# Antibody Fv variants against (3R)-hydroxymyristoyl-[acyl-carrier-protein] dehydratase

The target is (3R)-hydroxymyristoyl-[acyl-carrier-protein] dehydratase: MMQPEVLQQQRDDATHASLQLRLPAGLLWFRGHFPGHPILPGVTQINWAMQYAHQLLGIEAAFKGVEVVKFQQPLLPEQQVRLLLEWQPERGKLLFSYRVGGATASSGKIALCR

Starting Fv (heavy chain H: and light chain L:, each numbered sequentially): VH: EVQLVESGGGLVQPGGSLRLSCAASGFTSSSNVTNWVRQAPGKGLEWVGQIDNGTPTSTTHYAESVKGRFTISRDDSKNSLYLQMNSLKTEDTAVYYCARIVFKVFEDHLYWGQGTTVTVSS VL: DIVMTQTPLSLSVTPGQPASISCKSSQSPLSIYRYPDYNWVLQKPGQSPQRLIYEISKRDSGVPDRFSGSGSGTDFTLKISRVEAEDVGVYYCMQLGLGFTFGQGTKLEIK

Folding the sequences together gives this model.
Amino acid sequence: MMQPEVLQQQRDDATHASLQLRLPAGLLWFRGHFPGHPILPGVTQINWAMQYAHQLLGIEAAFKGVEVVKFQQPLLPEQQVRLLLEWQPERGKLLFSYRVGGATASSGKIALCR
Amino acid sequence: EVQLVESGGGLVQPGGSLRLSCAASGFTSSSNVTNWVRQAPGKGLEWVGQIDNGTPTSTTHYAESVKGRFTISRDDSKNSLYLQMNSLKTEDTAVYYCARIVFKVFEDHLYWGQGTTVTVSS
Amino acid sequence: DIVMTQTPLSLSVTPGQPASISCKSSQSPLSIYRYPDYNWVLQKPGQSPQRLIYEISKRDSGVPDRFSGSGSGTDFTLKISRVEAEDVGVYYCMQLGLGFTFGQGTKLEIK
């Protein structure tokens, strides 16, 4: 199991989308990271942000790097999380954040080729 | 230009029921959570419950003091939320606010209504 | 459950002087399942509450820069560098999680 469960997704406009996800405990990304304390890897969070931005916002641009990334709180098995996406085409930036309840767990900027 | 307006407050006897409304206007984002917060006369703020905008199944959470008696619901066609209050007690006497968090990628915004007064008295 | 404890519970300040309000959360520092988003809320007389500070130190929109938030671990502070007459009201610390957890409030009055 390599993907979260998508409970809901929506596109507010051409540059803004959001999803509600459930993180099944059977996800491959929890195995070995870490024993007794499974936590969703930061690279997985970045990859999912790009994947869903492509699916919901139609972004075709290639990955260039990450600029501002914060992992403030872990994402855990069976949590429901909100993924927020904003595309800034003039700057070539994809902004993302993951939230649990009302609180930000992680956020960042992904640079894409223009 | 965003606005929250509570209504439906009034005088009710202990054991009675009342439904409060929160009308929302000007909100363009679907990424929000709406809370009910109350304030008894001369007292501090107390959280009552919340509803997530997670359709088709809304997720609700309640303070222990109201669980089983109060129900939060929404009607998206009217841009409104409701607080159904049953089995009211005198300690439920308060000004009731709706408070909405709108999530943006790097920030959030917290909006408050003006409040509506509920008096539970014999 | 989490308890937010404010000190002092009341404060009388001469205009132009600084003010400081402290808040302590009972949240366990060992809990990796908590998402502490510490906020400061002001309720002016006869008005609805309004948020001043979120995520410990970020000023909300339209909040003057004389308001600042700081803290680490479970200890959080709101400072007003120069109190003005319009700052009167009750200040609440609030933790944002799966709902709101409020402190008891600190009443700020002008001498």

All structures and binding effects are computed estimates that await experimental confirmation.

## Step 1. L:Pro36 to Gln

L:Pro36, in CDR-L1, only grazes target Gln73. The predicted effect of Gln here is neutral for binding. The new side chain merely brushes target Ala103, which suggests a peripheral position, and hydrogen bonds that appear elsewhere bring no net benefit. The starting design remains the running best.

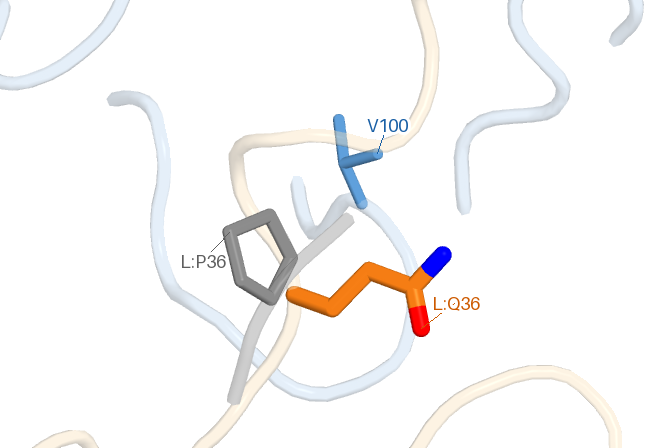
L:Pro36 to Gln near target Val100, with the old binder laid onto the new pose (old side chain gray, new orange, target blue). In every panel, a dashed line is a polar contact in that particular model; a bond that most other predictions lack is treated as absent in the text.

## Step 2. L:Arg34 to Tyr

L:Arg34, also in CDR-L1, makes slight contact with target Gln73. Checked in silico, Tyr looks like a downgrade. The ring lies against target Phe71, Gln72, Gln73 and Pro74, but the binder shifts and H:Ser30 loses its hydrogen bond to target Asp12. Accommodating the ring may cost more than the new contacts return. The change is dropped.

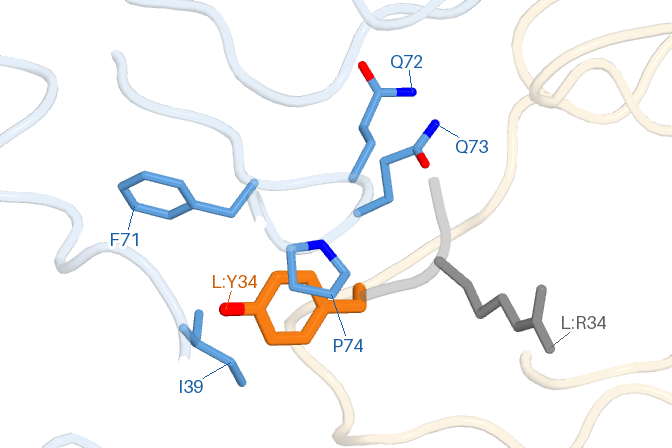
L:Arg34 to Tyr beside target Phe71, Gln72, Gln73 and Pro74, with the old binder laid onto the new pose.

## Step 3. L:Arg34 to Gly

The same arginine, at the edge of target Gln73, now loses its side chain. The prediction flags a possible loss of affinity. L:Gly34 scarcely reaches target Gln72, and the pose moves, separating H:Ser30 from target Asp12 and H:Phe103 from target Leu84. Glycine may leave the loop too flexible to hold its place. Arg is retained.

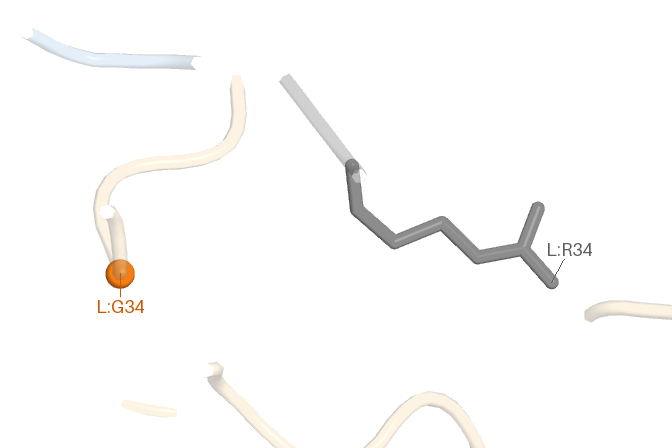
L:Arg34 to Gly, with the old binder laid onto the new pose.

## Step 4. L:Leu96 to Phe

L:Leu96, in CDR-L3, rests on Gly102 in a target loop. With Phe in its place, affinity is predicted to increase. The ring covers the same glycine, whose exposed backbone may suit a flat surface better than a branched one. Backbone hydrogen bonds also form from H:Thr57 to target Gln8 and from L:Ile32 to target Gln79. This variant becomes the running best.

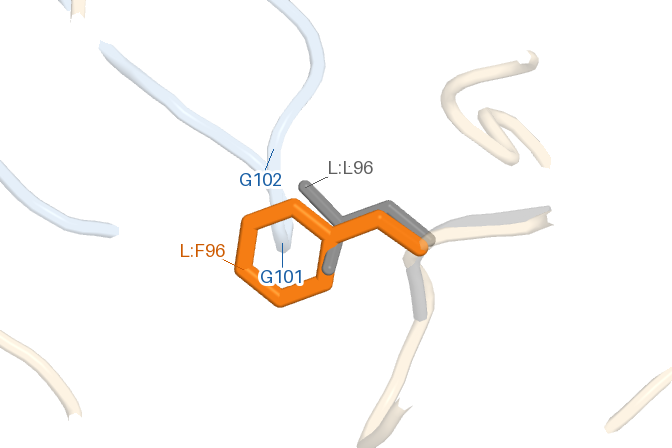
L:Leu96 to Phe beside target Gly101 and Gly102, with the old binder laid onto the new pose.

## Step 5. L:Pro29 to Leu

L:Pro29, in CDR-L1, has no persistent contact with the target. In modelled binding, the Leu variant is probably indistinguishable from the running best. Leu also stays off the target. Elsewhere, H:Asp52 gains a salt bridge to target Arg82 while L:Ile32 loses its bond to target Gln79, effects that may offset each other. The change is not kept.

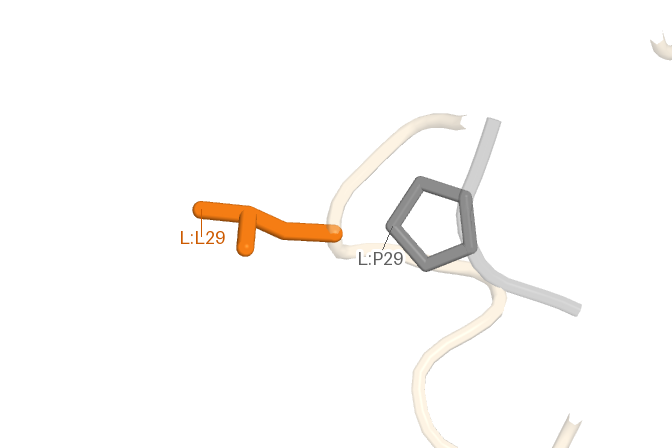
L:Pro29 to Leu, with the old binder laid onto the new pose.

## Step 6. H:Asn53 to Thr, L:Pro29 to Leu and L:Leu30 to Ile

H:Asn53, in CDR-H2, brushes target Gln10, while neither CDR-L1 residue makes steady contact. The computed effect of the combination is favorable for binding, and it becomes the running best.

Contacts at the changed positions stay the same and do not explain the gain. H:Asp52 pairs with target Arg82 and L:Glu55 bonds to the backbone of target Thr104, but each contact also appears in an earlier neutral variant. Subtle loop reshaping is possible, though no single change can be credited.

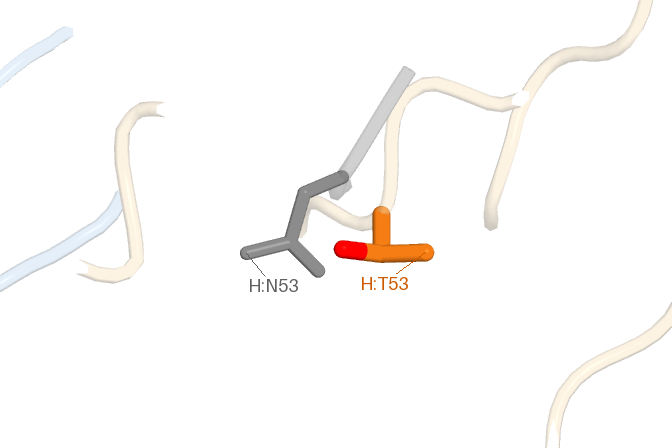
Close-up of H:Asn53 to Thr.

## Step 7. H:Thr57 to Lys and H:Ser58 to Ala

Neither CDR-H2 residue touches the target consistently in the running best. Evaluated in silico, the pair appears to make little difference. H:Lys57 forms a backbone hydrogen bond to target Gln8, which H:Ala58 just reaches. That bond needs no lysine side chain, which may explain the lack of benefit. Neither change is carried forward.

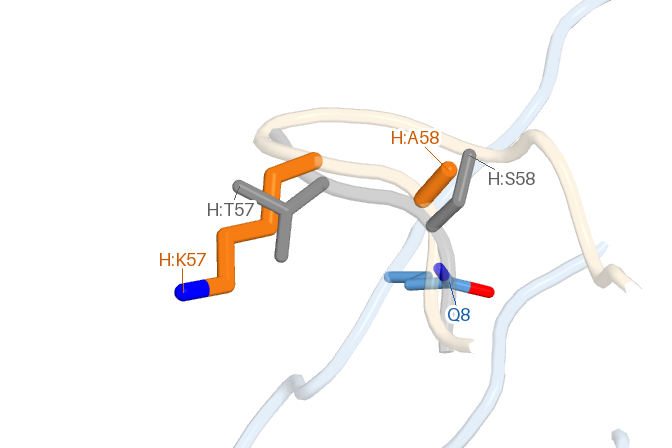
H:Thr57 to Lys and H:Ser58 to Ala beside target Gln8.

## Step 8. H:Phe106 to Tyr, H:Asp108 to Tyr and L:Asp37 to Phe

In CDR-H3, H:Phe106 lies against target Leu95, Ser107 and Lys109, and H:Asp108 forms a salt bridge with target Arg99. L:Asp37, in CDR-L1, contacts target Gly102 and Ala103. The prediction flags a large loss of affinity, and the set is rejected.

No reliable pose emerges, so new contacts cannot be assigned. Removing the acidic partner of target Arg99 while adding aromatic bulk is a plausible cause, but the changes cannot be separated.

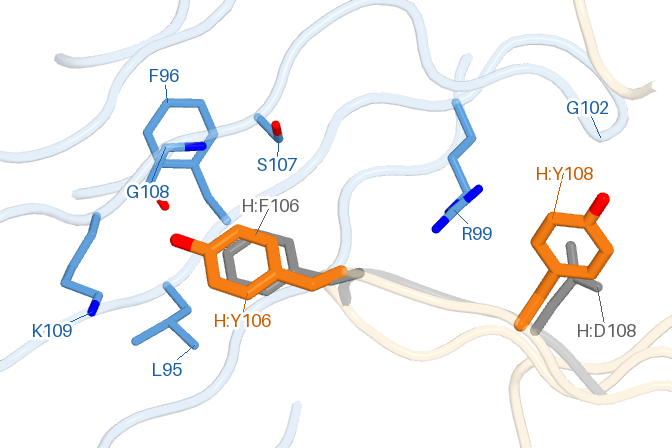
H:Phe106 to Tyr and H:Asp108 to Tyr, with target Leu95, Arg99, Ser107 and Lys109.

## Step 9. H:Asp52 to Lys, H:Phe103 to Gln and L:Arg34 to Tyr

H:Asp52, in CDR-H2, bonds to target Gln20 and pairs with Arg82. H:Phe103, in CDR-H3, sits against target Arg82, Leu84 and Gly102, while L:Arg34 skims target Val100 and Gly101. With these changes, affinity is expected to fall sharply.

H:Lys52 loses the salt bridge, H:Gln103 trades ring packing for a hydrogen bond to target Arg82, and L:Tyr34 meets target Val100. Charge reversal and lost nonpolar surface around the same arginine may both contribute. The running best stands.

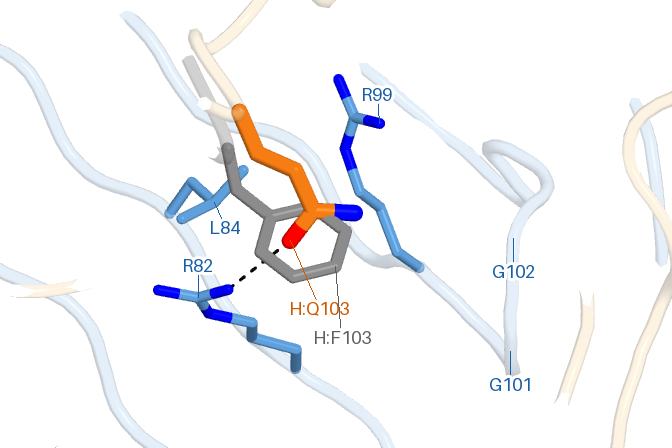
H:Phe103 to Gln among target Arg82, Leu84, Arg99 and Gly102.

## Step 10. H:Ser29 to Asp, H:Thr57 to Ser and L:Lys58 to Leu

H:Ser29 (CDR-H1) lightly touches target Asp12, H:Thr57 has no stable partner, and L:Lys58 (CDR-L2) grazes target Thr104. The variant is predicted to bind far more loosely than the running best and is discarded. H:Asp29 puts a negative charge close to target Asp12, while the other new residues make no steady contact. Repulsion is a likely contributor, although it is not tested alone.

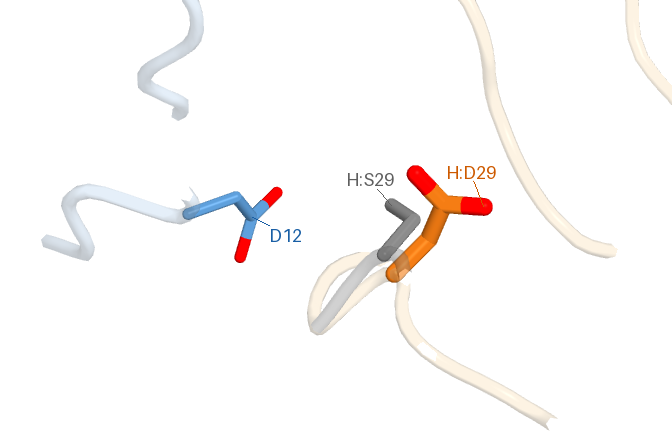
H:Ser29 to Asp beside target Asp12.

## Step 11. H:Thr55 to Gln and H:Val105 to Gln

H:Thr55, in CDR-H2, just reaches target Gln8. H:Val105, in CDR-H3, nestles among target Leu84, Glu86, Leu95 and Phe96, with backbone hydrogen bonds to Ser97 and Arg99. The computed effect is strongly unfavorable for binding, and neither change is kept.

The variant cannot be placed with confidence. A longer, polar side chain probably fits poorly on the largely hydrophobic patch under H:Val105, though H:Gln55 may share responsibility.

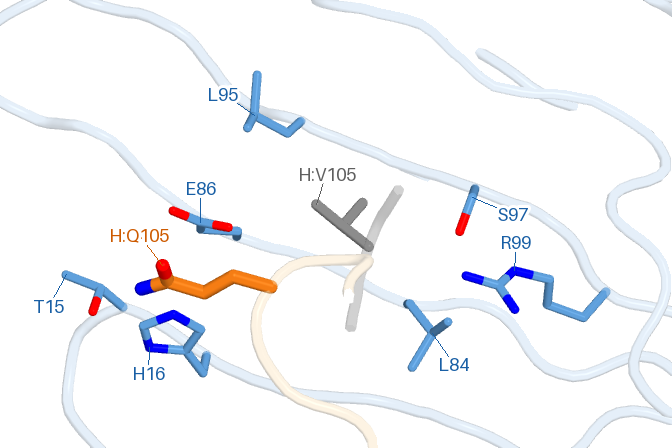
H:Val105 to Gln among target Leu84, Glu86, Leu95 and Ser97, with the variant laid onto the earlier design's pose.

## Step 12. H:Thr55 to Ser and H:Phe103 to Tyr

H:Thr55 borders target Gln8, and H:Phe103 covers target Arg82, Leu84 and Gly102. Checked in silico, this pair looks like a downgrade. H:Ser55 remains peripheral, and H:Tyr103 keeps the ring contacts and adds target Arg99. However, H:Val105 loses its backbone bond to that arginine, and L:Tyr35 its packing against target Gln79. The added hydroxyl may disturb the fit, but its effect is not isolated. Both changes are dropped.

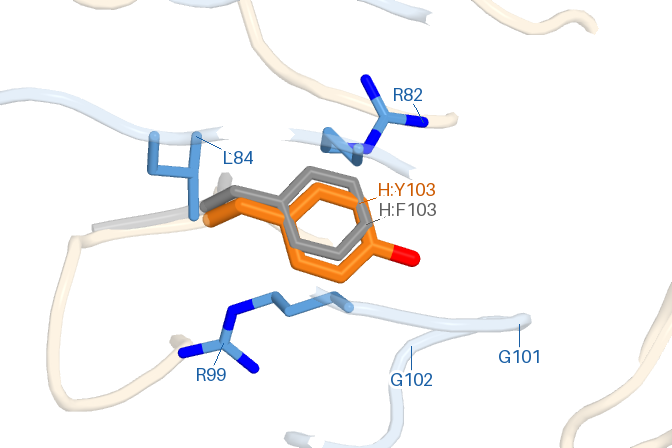
H:Phe103 to Tyr among target Arg82, Leu84, Arg99 and Gly102.

## Step 13. H:Phe103 to Leu

The ring over target Arg82, Leu84 and Gly102 is now the only side chain replaced. The prediction points to a possible loss of affinity. Leu contacts target Arg82, Arg99 and Gly102 but no longer packs against Leu84, and a shift in pose pulls H:Ser30 off target Gln10 and Asp12. Hydrophobicity alone seems insufficient without the ring's reach and shape. Phe stays.

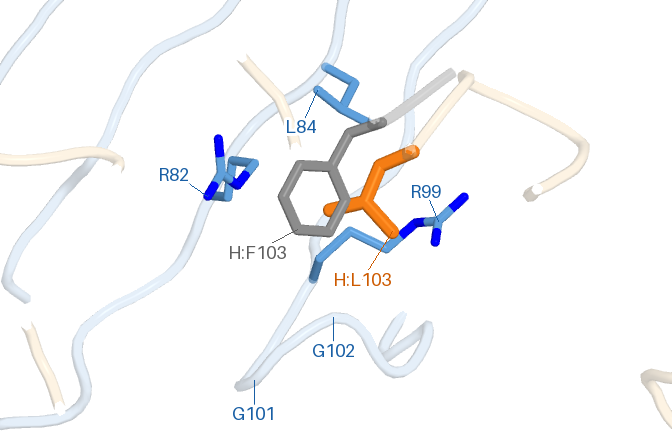
H:Phe103 to Leu among target Arg82, Leu84, Arg99 and Gly102.

## Step 14. H:Thr28 to Lys and L:Arg34 to Val

H:Thr28, in CDR-H1, brushes target Asp12, and L:Arg34 skims target Val100 and Gly101. With both replaced, affinity is predicted to increase, and the variant becomes the running best.

The new side chains touch those same residues only lightly. CDR-L1 engages further, with L:Ile32 bonding to target Gln79, L:Tyr33 resting on target Glu78 and L:Tyr35 pairing backbones with target Val100, while CDR-H3 gives up backbone bonds to target Arg99. Branched Val may steady its loop, and Lys may complement the nearby aspartate, but their shares are unresolved.

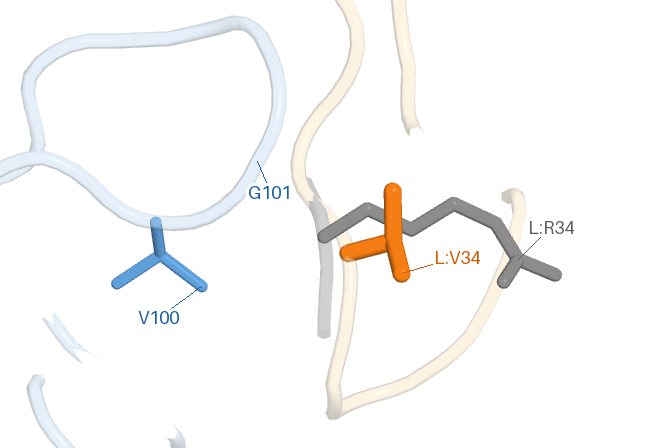
L:Arg34 to Val beside target Val100 and Gly101.

## Step 15. H:Gly54 to Ala

H:Gly54, in CDR-H2, makes glancing contact with target Gln8, Gln10 and Gln20. The Ala variant is predicted to bind about as tightly as the running best. It leans on target Gln20 and forms a backbone hydrogen bond to Gln8, so a methyl group seems tolerated without being useful. Gly is retained.

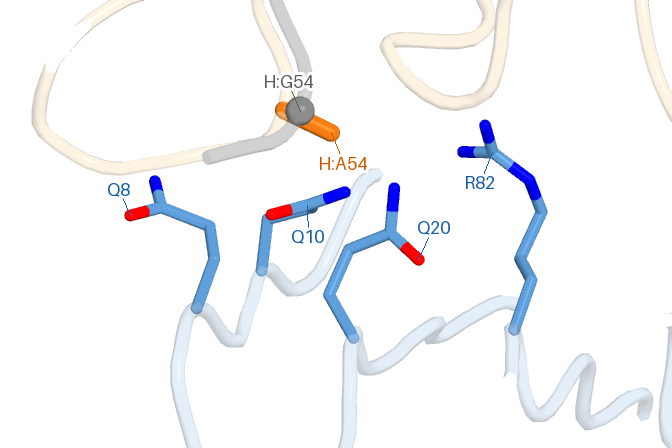
H:Gly54 to Ala with target Gln8, Gln10, Gln20 and Arg82.

## Step 16. H:Phe103 to Gly and L:Ile32 to Leu

H:Phe103 now lies against target Arg82, Leu84 and Arg99, and the backbone of L:Ile32, in CDR-L1, bonds to target Gln79. The predicted effect is strongly unfavorable for binding, and the pair is rejected.

H:Gly103 hardly reaches the target, L:Leu32 loses contact, and the shifted pose breaks the bond from H:Val105 to target Ser97. Loss of the ring is a likely cause, consistent with step 13, though the light-chain change may contribute.

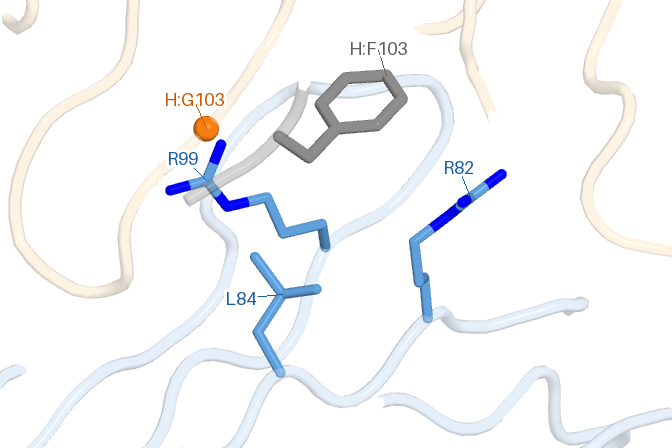
H:Phe103 to Gly with target Arg82, Leu84 and Arg99.

## Overall best and target preferences

The best design comes from step 14. It carries H:Thr28 to Lys, H:Asn53 to Thr, L:Pro29 to Leu, L:Leu30 to Ile, L:Arg34 to Val and L:Leu96 to Phe. Its predicted binding is far better than that of the start, and its interface is modelled with confidence.

Final sequence: VH: EVQLVESGGGLVQPGGSLRLSCAASGFKSSSNVTNWVRQAPGKGLEWVGQIDTGTPTSTTHYAESVKGRFTISRDDSKNSLYLQMNSLKTEDTAVYYCARIVFKVFEDHLYWGQGTTVTVSS VL: DIVMTQTPLSLSVTPGQPASISCKSSQSLISIYVYPDYNWVLQKPGQSPQRLIYEISKRDSGVPDRFSGSGSGTDFTLKISRVEAEDVGVYYCMQFGLGFTFGQGTKLEIK

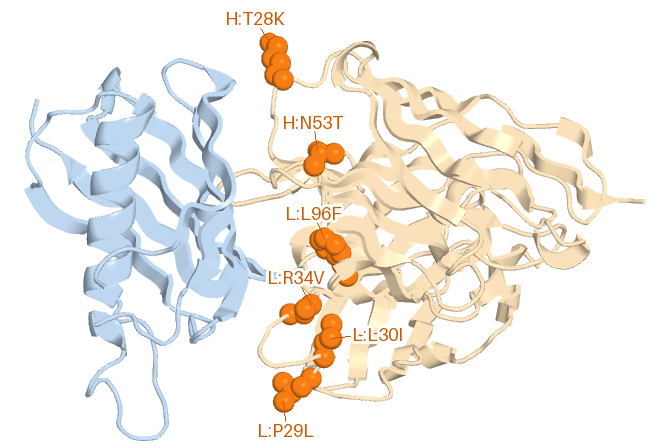
The final complex, with the target pale blue, the binder pale orange and side chains that differ from the start as orange spheres.

The predictions favor a nonpolar CDR-H3 surface on the target's strands: H:Phe103 over target Arg82 and Leu84, compact H:Val105 against target Leu84 and Leu95, and H:Phe106 beside target Leu95 and Lys109. Acidic H:Asp52 and H:Asp108 complement target Arg82 and Arg99, respectively, and small, polar H:Ser30 bonds to target Asp12. Of these positions, only H:Phe103 is varied alone.

On the light chain, the favored design sets aromatic L:Phe96 on target Gly102 and uses L:Tyr35 for both packing and hydrogen bonds around target Pro74, Gln79 and Val100. It has Val at L:34, where Tyr and Gly each fare worse than Arg.

The predictions argue against replacing H:Phe103 and, on the evidence of combined changes, against a polar residue at H:105, removing the acids that face the target's arginines, or placing negative charge near target Asp12. Extra contacts at the rim are not enough in themselves to improve predicted binding.